Researcher: The target is a bacterial phytanoyl-CoA dioxygenase family protein: MIGPDIKLYQDQLFMKPARVGSRQPYHQDQPLGFHVDPPDMVTCWAPMDRASVENGCLWVLPGTHRSGVIPKEKWKEYEAQSLAGQLTGEEKAIELEVGDCSFHHGLLLHSSRANSSPQRRRGYATHYVSSHCRYTGPSGKSDALLMRGRSIPGRV

The starting nanobody, numbered sequentially along its chain, is: QVQLVESGGGLVQAGDSLRLSCAASGRTSGIDRMAWFRQAPGKEREFVAAIYLIDGYTYYADSVRGRFTISKDNAKNTVNLRMNSLKSEDTAIYYCAAAVITRTGGSYVRSIYTYWGQGTQVTVSS

The two are predicted to dock like this:
Amino acid sequence: MIGPDIKLYQDQLFMKPARVGSRQPYHQDQPLGFHVDPPDMVTCWAPMDRASVENGCLWVLPGTHRSGVIPKEKWKEYEAQSLAGQLTGEEKAIELEVGDCSFHHGLLLHSSRANSSPQRRRGYATHYVSSHCRYTGPSGKSDALLMRGRSIPGRV
Amino acid sequence: QVQLVESGGGLVQAGDSLRLSCAASGRTSGIDRMAWFRQAPGKEREFVAAIYLIDGYTYYADSVRGRFTISKDNAKNTVNLRMNSLKSEDTAIYYCAAAVITRTGGSYVRSIYTYWGQGTQVTVSS
Repeated sequence: MIGPDIKLYQDQLFMKPARVGSRQPYHQDQPLGFHVDPPDMVTCWAPMDRASVENGCLWVLPGTHRSGVIPKEKWKEYEAQSLAGQLTGEEKAIELEVGDCSFHHGLLLHSSRANSSPQRRRGYATHYVSSHCRYTGPSGKSDALLMRGRSIPGRV
Repeated sequence: QVQLVESGGGLVQAGDSLRLSCAASGRTSGIDRMAWFRQAPGKEREFVAAIYLIDGYTYYADSVRGRFTISKDNAKNTVNLRMNSLKSEDTAIYYCAAAVITRTGGSYVRSIYTYWGQGTQVTVSS
């Protein structure tokens, strides 16, 4: 998906507490602080507890990464269209067992819903970029970790 | 399977208010969201309002925003539509619908409006 030269940009642990875990509306990952150009990134999401519709698994809009960066103010429109049954593309939930993972492009629209179940739901996200991306962050210097292949001088 | 039964329709005057109710029964644990649609004579069915059952997030068609309110009562498995400031163009059969979680194999799950009520007539006279 992003080539043979790969760096780990960031990892994150997420938890939706039992019964009260909040929804995350449709969004793209890359515009939320991943300072890379081009946006050659993929997120791996691995459940640390079984992920189901009842406890807030991921929902995706397949193919939406091909639309490029979508202005953040328009993300709410996708949530509204889902509610109204008016999405032009098919919306899919991704249920995963512990030991599974999913990969999604950094520009894919995705969401997660509330956790209404009596158990917590933990997920571990790792965000990977091509070593060939330019770093555009304010520090001018990336600290991404080489995972595969080679580093490129002057890049992430 | 899920059965949906609407109630509360009737004949009212323009400017009046009306409350519709939709009771869901059967295997309701798979319901993701509920909605109201309406169909006027000779027209296509159109979306009115929807609510996610998990967190109460709501959305309204532009033609009813600010006048109609959708709400849920989890204890009774009901969804209500309070309709204020009714106009003659609100005259229609109002349908309750439920979008249920449908497994399509593997890890993927879909949610589409599968169950529909029989409808309740709302008539707004001028």

Modeller: All structures and outcomes here come from a prediction model rather than measurement, and real binding may differ.

Researcher: What does I51F+I54A+D55N do in the binder's CDR2?

Modeller: Asp55 forms a salt bridge with target Arg23 and rests against Ala114. Ile51 only grazes target Leu83, and Ile54 brushes target Val53, Ala114 and Ser116. The variant is expected to be a much weaker binder than its parent, the best design so far. No reliable pose emerges. Losing the charge opposite Arg23 may matter, but the three changes cannot be separated.

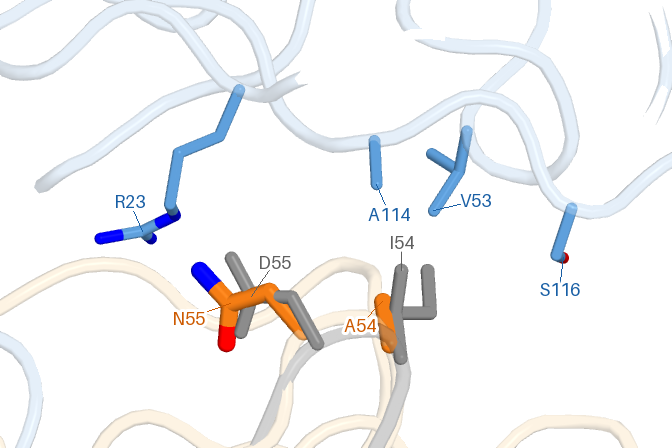
D55N and I54A overlaid on the parent's pose, with old side chains gray, new ones orange, and target Arg23, Val53, Ala114 and Ser116 blue. In every panel, a dashed line is a polar contact in that particular model; the text counts only contacts that most of the models share.

Researcher: And D32T+Y52V+Y57I?

Modeller: Asp32 in CDR1 pairs with target Arg113. In CDR2, Tyr52 and Tyr57 both lie against target Arg23 and Leu83; Tyr52 also hydrogen-bonds to Ser82 and Arg113, while Tyr57 reaches Glu79. Predicted affinity decreases sharply, and the placement becomes uncertain. The smaller replacements probably cannot supply the charge, hydroxyls and broad rings this patch accommodates.

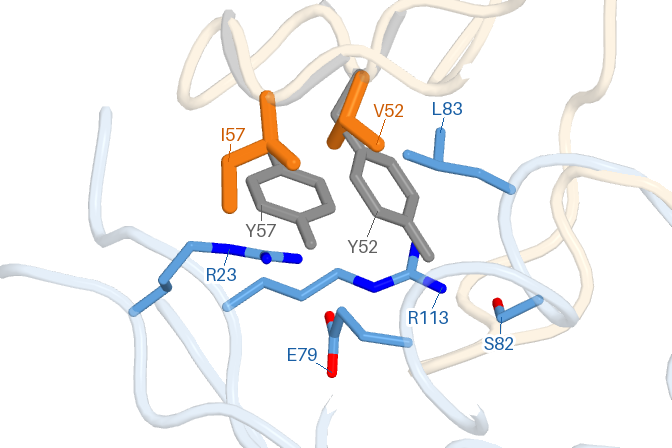
Y52V and Y57I on the parent's pose, near target Arg23, Ser82, Leu83 and Arg113.

Researcher: What about R33G alone?

Modeller: The binder's Arg33, in CDR1, hydrogen-bonds to the backbone of target Ser82 and leans on Leu83, though it sits near the like-charged Arg113. The change is predicted to impair binding, with no dependable pose. The long side chain's contacts seem to outweigh any repulsion.

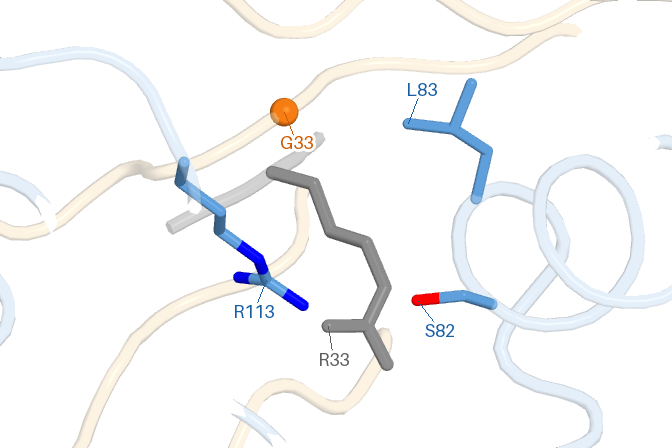
R33G beside target Ser82, Leu83 and Arg113.

Researcher: How does S107N fare in CDR3?

Modeller: Ser107 hydrogen-bonds to the backbone of target Glu95, partly through its own backbone. Predicted affinity is about the same, so the parent stays. Asn107 keeps those bonds and adds contact with target Glu95 and Leu96, apparently to little benefit.

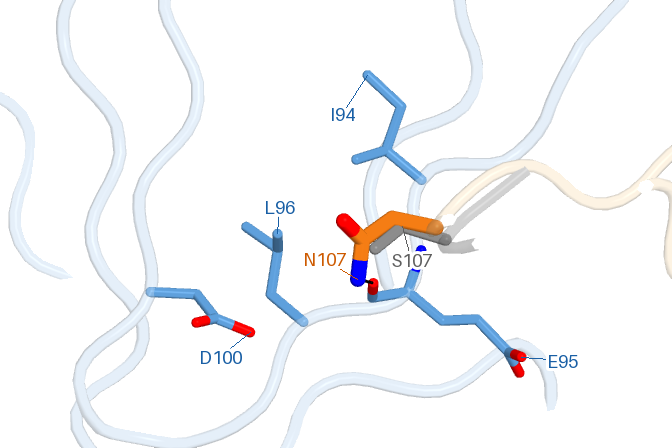
S107N near target Ile94, Glu95, Leu96 and Asp100.

Researcher: What happens with I54L?

Modeller: The binder's Ile54 only skims target Val53, Ala114 and Ser116. The variant comes out level in the prediction and is not kept. Leu54 meets target Glu54 and makes a backbone hydrogen bond to Ser116, but binder residues Arg33, Tyr52 and Ile101 each lose a contact. Gains and losses may cancel.

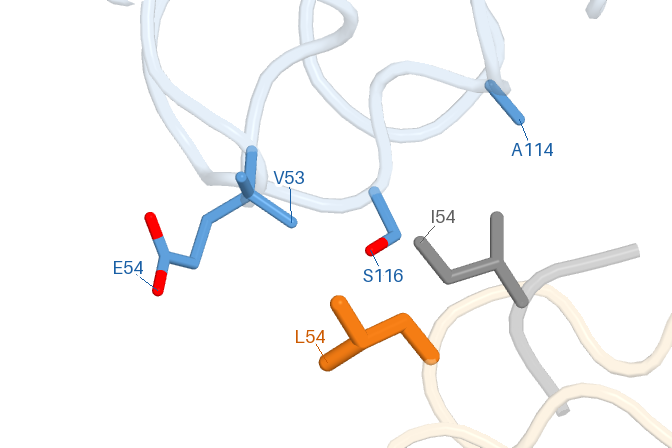
I54L beside target Val53, Glu54, Ala114 and Ser116.

Researcher: And I54Y+D55M+Y108W?

Modeller: This alters the lightly engaged Ile54, Asp55 opposite target Arg23, and Tyr108, which lies on target Lys92 and Ile94. It comes out far behind in the prediction, without a trustworthy pose. Methionine cannot form the salt bridge, although either larger ring could also be responsible.

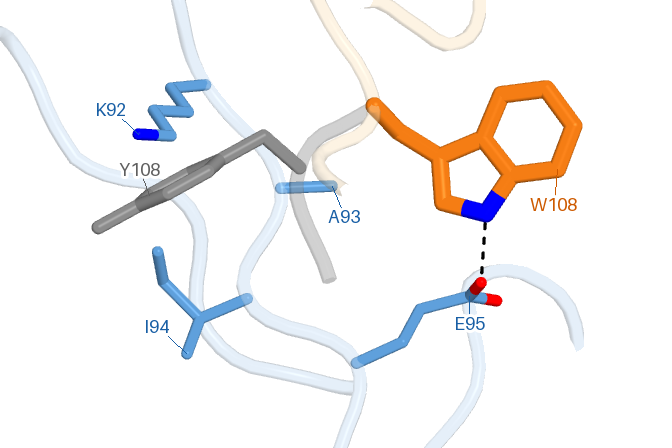
Y108W near target Lys92, Ala93, Ile94 and Glu95.

Researcher: What does A50V+Y57W+V109M do?

Modeller: Ala50 and Tyr57 both contact target Leu83. Val109, in CDR3, touches target Val53 and Glu95 and bonds backbone to backbone with Ala93. The combination is predicted to impair binding severely, leaving the pose unresolved. All three side chains grow, so crowding is plausible.

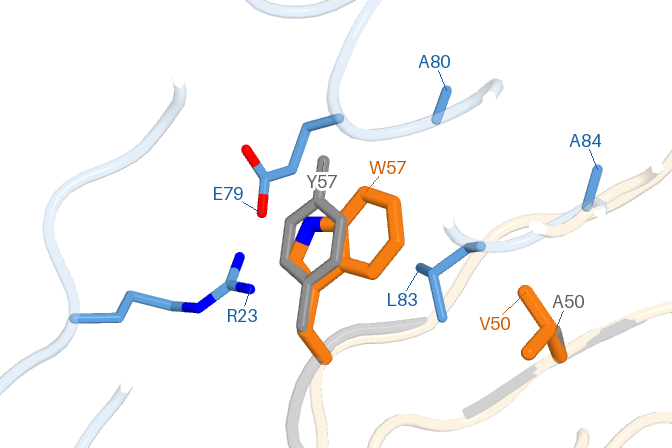
Y57W and A50V on the parent's pose, near target Arg23, Glu79, Leu83 and Ala84.

Researcher: How about R33S+Y59T+R103S?

Modeller: Arg33 engages target Ser82 and Leu83, the binder's Tyr59 covers target Ala80, Leu83 and Ala84, and Arg103 forms a salt bridge with target Glu95. A much weaker binder is expected, with no clear placement. Short polar residues probably cannot reach these partners, though no single change can be blamed.

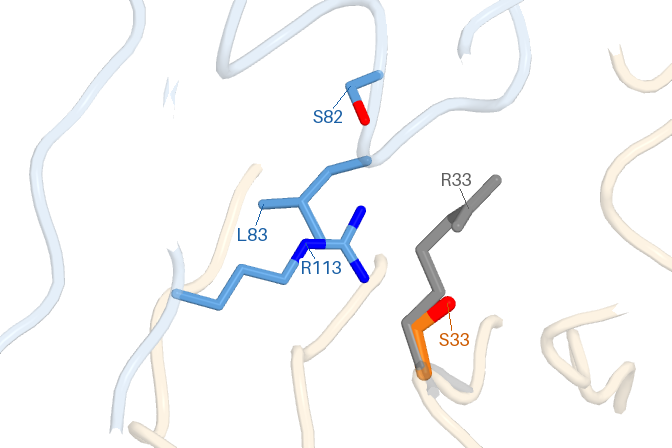
R33S on the parent's pose, beside target Ser82, Leu83 and Arg113.

Researcher: And R33K+L53W+I101V?

Modeller: Arg33 contacts target Ser82 and Leu83, the binder's Leu53 has no lasting contact, and Ile101 in CDR3 touches target Val53. Predicted affinity increases, and this variant becomes the parent. Lys33 keeps the old contacts, adding another hydrogen bond to Ser82 and a salt bridge to target Glu91. Val101 and Asp32 now touch target Trp59, Trp53 makes no stable contact, and Tyr52 loses its hydrogen bond to target Arg113. The new charge pair and packing may both help, but neither is isolated.

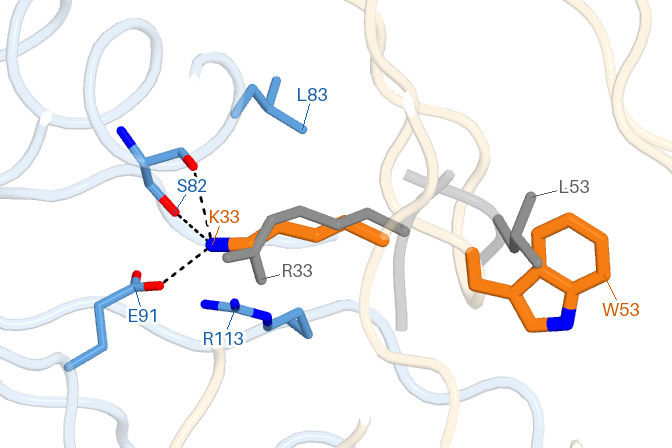
R33K and L53W with target Ser82, Leu83, Glu91 and Arg113.

Researcher: What does Y57G+S111W+Y113W do to that parent?

Modeller: Tyr57 covers target Arg23 and Leu83, and Ser111 touches target Trp59. The binder's Tyr113 hydrogen-bonds to the Leu83 backbone and meets target Gly85. The variant falls far behind in the prediction, and its pose is unreliable. Removing the ring at 57 or crowding CDR3 with tryptophans could each account for that.

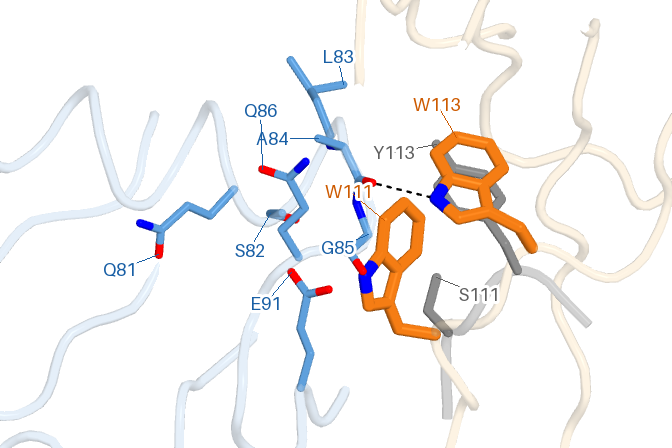
S111W and Y113W near target Leu83, Ala84, Gly85 and Glu91.

Researcher: And A50W+D55Q+V101T?

Modeller: Ala50 sits against target Leu83, Asp55 pairs with target Arg23, and Val101 contacts target Val53 and Trp59. Predicted affinity decreases steeply, with no convincing pose. Possible causes are bulk beside Leu83, the missing charge, and a hydroxyl in a nonpolar contact.

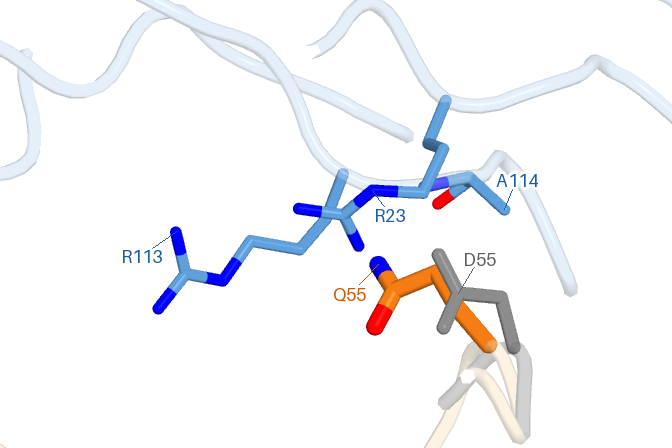
D55Q on the parent's pose, near target Arg23, Arg113 and Ala114.

Researcher: What about D55T by itself?

Modeller: Asp55 touches target Ala114 as well as making its salt bridge to Arg23. This one change is predicted to impair binding greatly, and no credible pose remains. The carboxylate is the likely requirement, which fits the variants carrying neutral asparagine, methionine or glutamine here too.

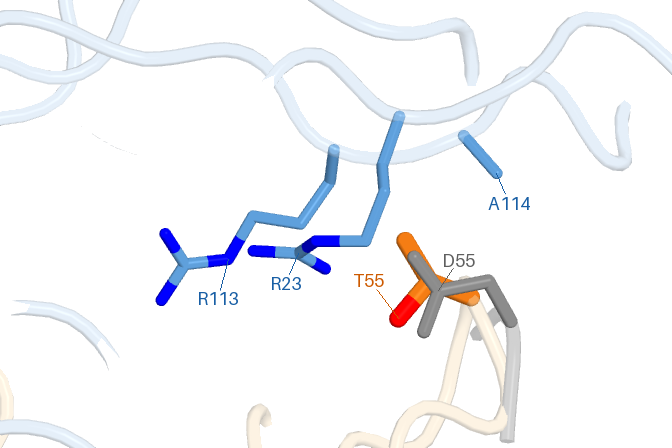
D55T on the parent's pose, near target Arg23, Arg113 and Ala114.

Researcher: How does I54G fare?

Modeller: In this parent, the binder's Ile54 rests on target Ala114. The variant is expected to be a stronger binder and is carried forward. Gly54 merely grazes target Ser116, so contacts do not explain the gain. Glycine may let the loop bend more comfortably beside Asp55.

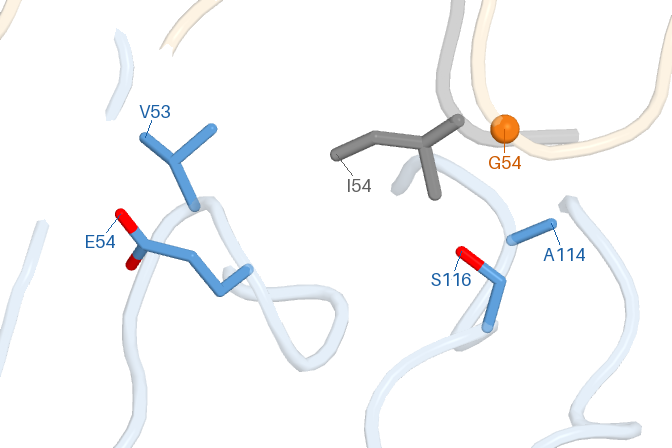
I54G near target Val53, Glu54, Ala114 and Ser116.

Researcher: And R103P+G106D+Y113K in CDR3?

Modeller: Arg103 forms salt bridges with target Glu54 and Glu95, and Gly106 has no persistent contact. The binder's Tyr113 lies on target Leu83 and Gly85, bonding to the Leu83 backbone. This variant comes out ahead in the prediction and becomes the parent. None of the new residues holds a contact, and Ser111 leaves target Trp59. However, Tyr108 now bonds backbone to backbone with target Glu95, rests on Leu96 and hydrogen-bonds to Asp100. The loop seems to settle differently, though which change drives that is unclear.

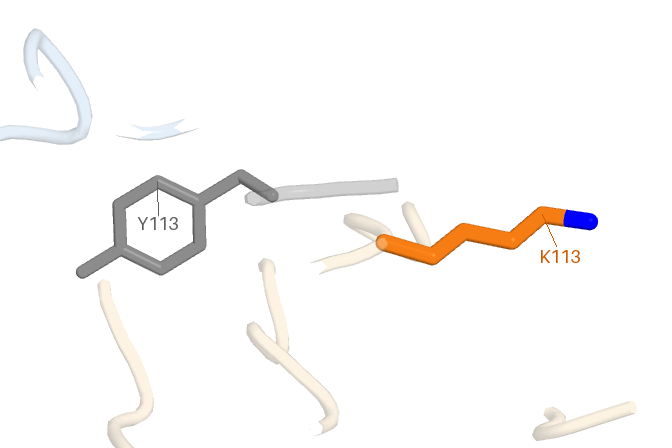
Y113K, with the earlier binder overlaid on the new pose.

Researcher: What does G105S+S107P+Y108K do?

Modeller: Gly105 and Ser107 have no lasting contacts in this parent, while Tyr108 engages target Glu95, Leu96 and Asp100. Predicted affinity hardly moves, so the parent is retained. Ser105 and Pro107 also stay unengaged. Lys108 keeps the backbone bond and forms a salt bridge with Asp100, perhaps offsetting the lost ring packing.

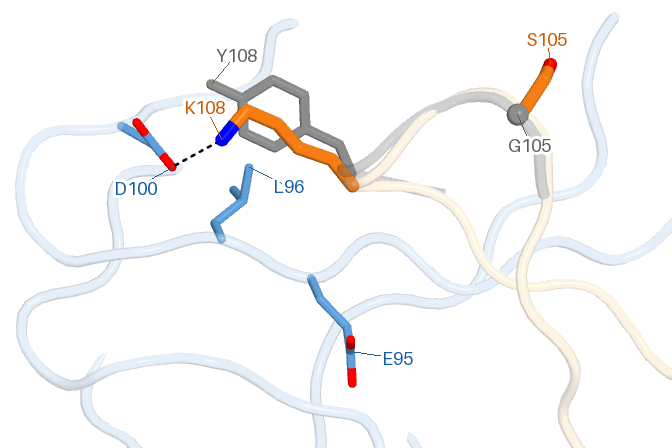
Y108K and G105S near target Glu95, Leu96 and Asp100.

Researcher: And Y57P?

Modeller: Tyr57 lies across target Arg23 and Leu83. The variant is expected to be a far weaker binder, with an uncertain pose. Proline removes the aromatic surface and may also distort the CDR2 backbone.

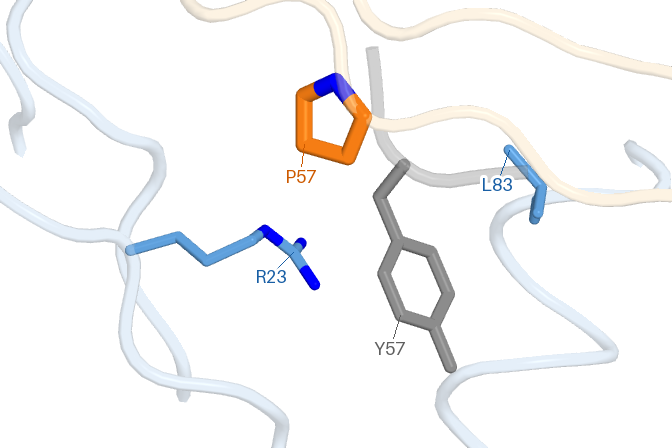
Y57P beside target Arg23 and Leu83.

Researcher: Which design is best overall?

Modeller: The one carrying R33K+L53W+I54G+I101V+R103P+G106D+Y113K. It comes out far ahead of the start in the prediction, with a confidently modelled interface: QVQLVESGGGLVQAGDSLRLSCAASGRTSGIDKMAWFRQAPGKEREFVAAIYWGDGYTYYADSVRGRFTISKDNAKNTVNLRMNSLKSEDTAIYYCAAAVVTPTGDSYVRSIKTYWGQGTQVTVSS

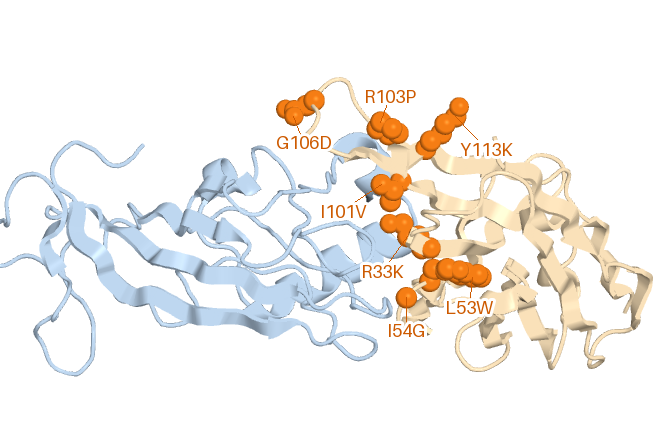
The final complex, with the target pale blue, the binder pale orange and the changed side chains as orange spheres.

Researcher: What does this target want from a binder?

Modeller: The predictions favor enclosing target Leu83 with a small Ala50 and tyrosines at binder positions 52, 57 and 59, with framework Phe47 against the neighboring Ala84. They favor Asp55 opposite target Arg23, Asp32 opposite target Arg113, and a long positive side chain at 33, where lysine reaches target Ser82 and Glu91. At binder position 54, glycine does best.

In CDR3, they favor nonpolar Val101 and Ile112 against target Trp59, and backbone bonds from binder residues 108 and 110 to target Glu95 and Ala93. Arg110 also pairs with Glu95, and either tyrosine or lysine at 108 can engage target Asp100.

The clearest things to avoid are neutralizing Asp55, stripping the side chain from 33, and putting proline at 57. Enlarging Ala50 or otherwise replacing the CDR2 tyrosines also looks unfavorable, but that evidence comes only from combined changes.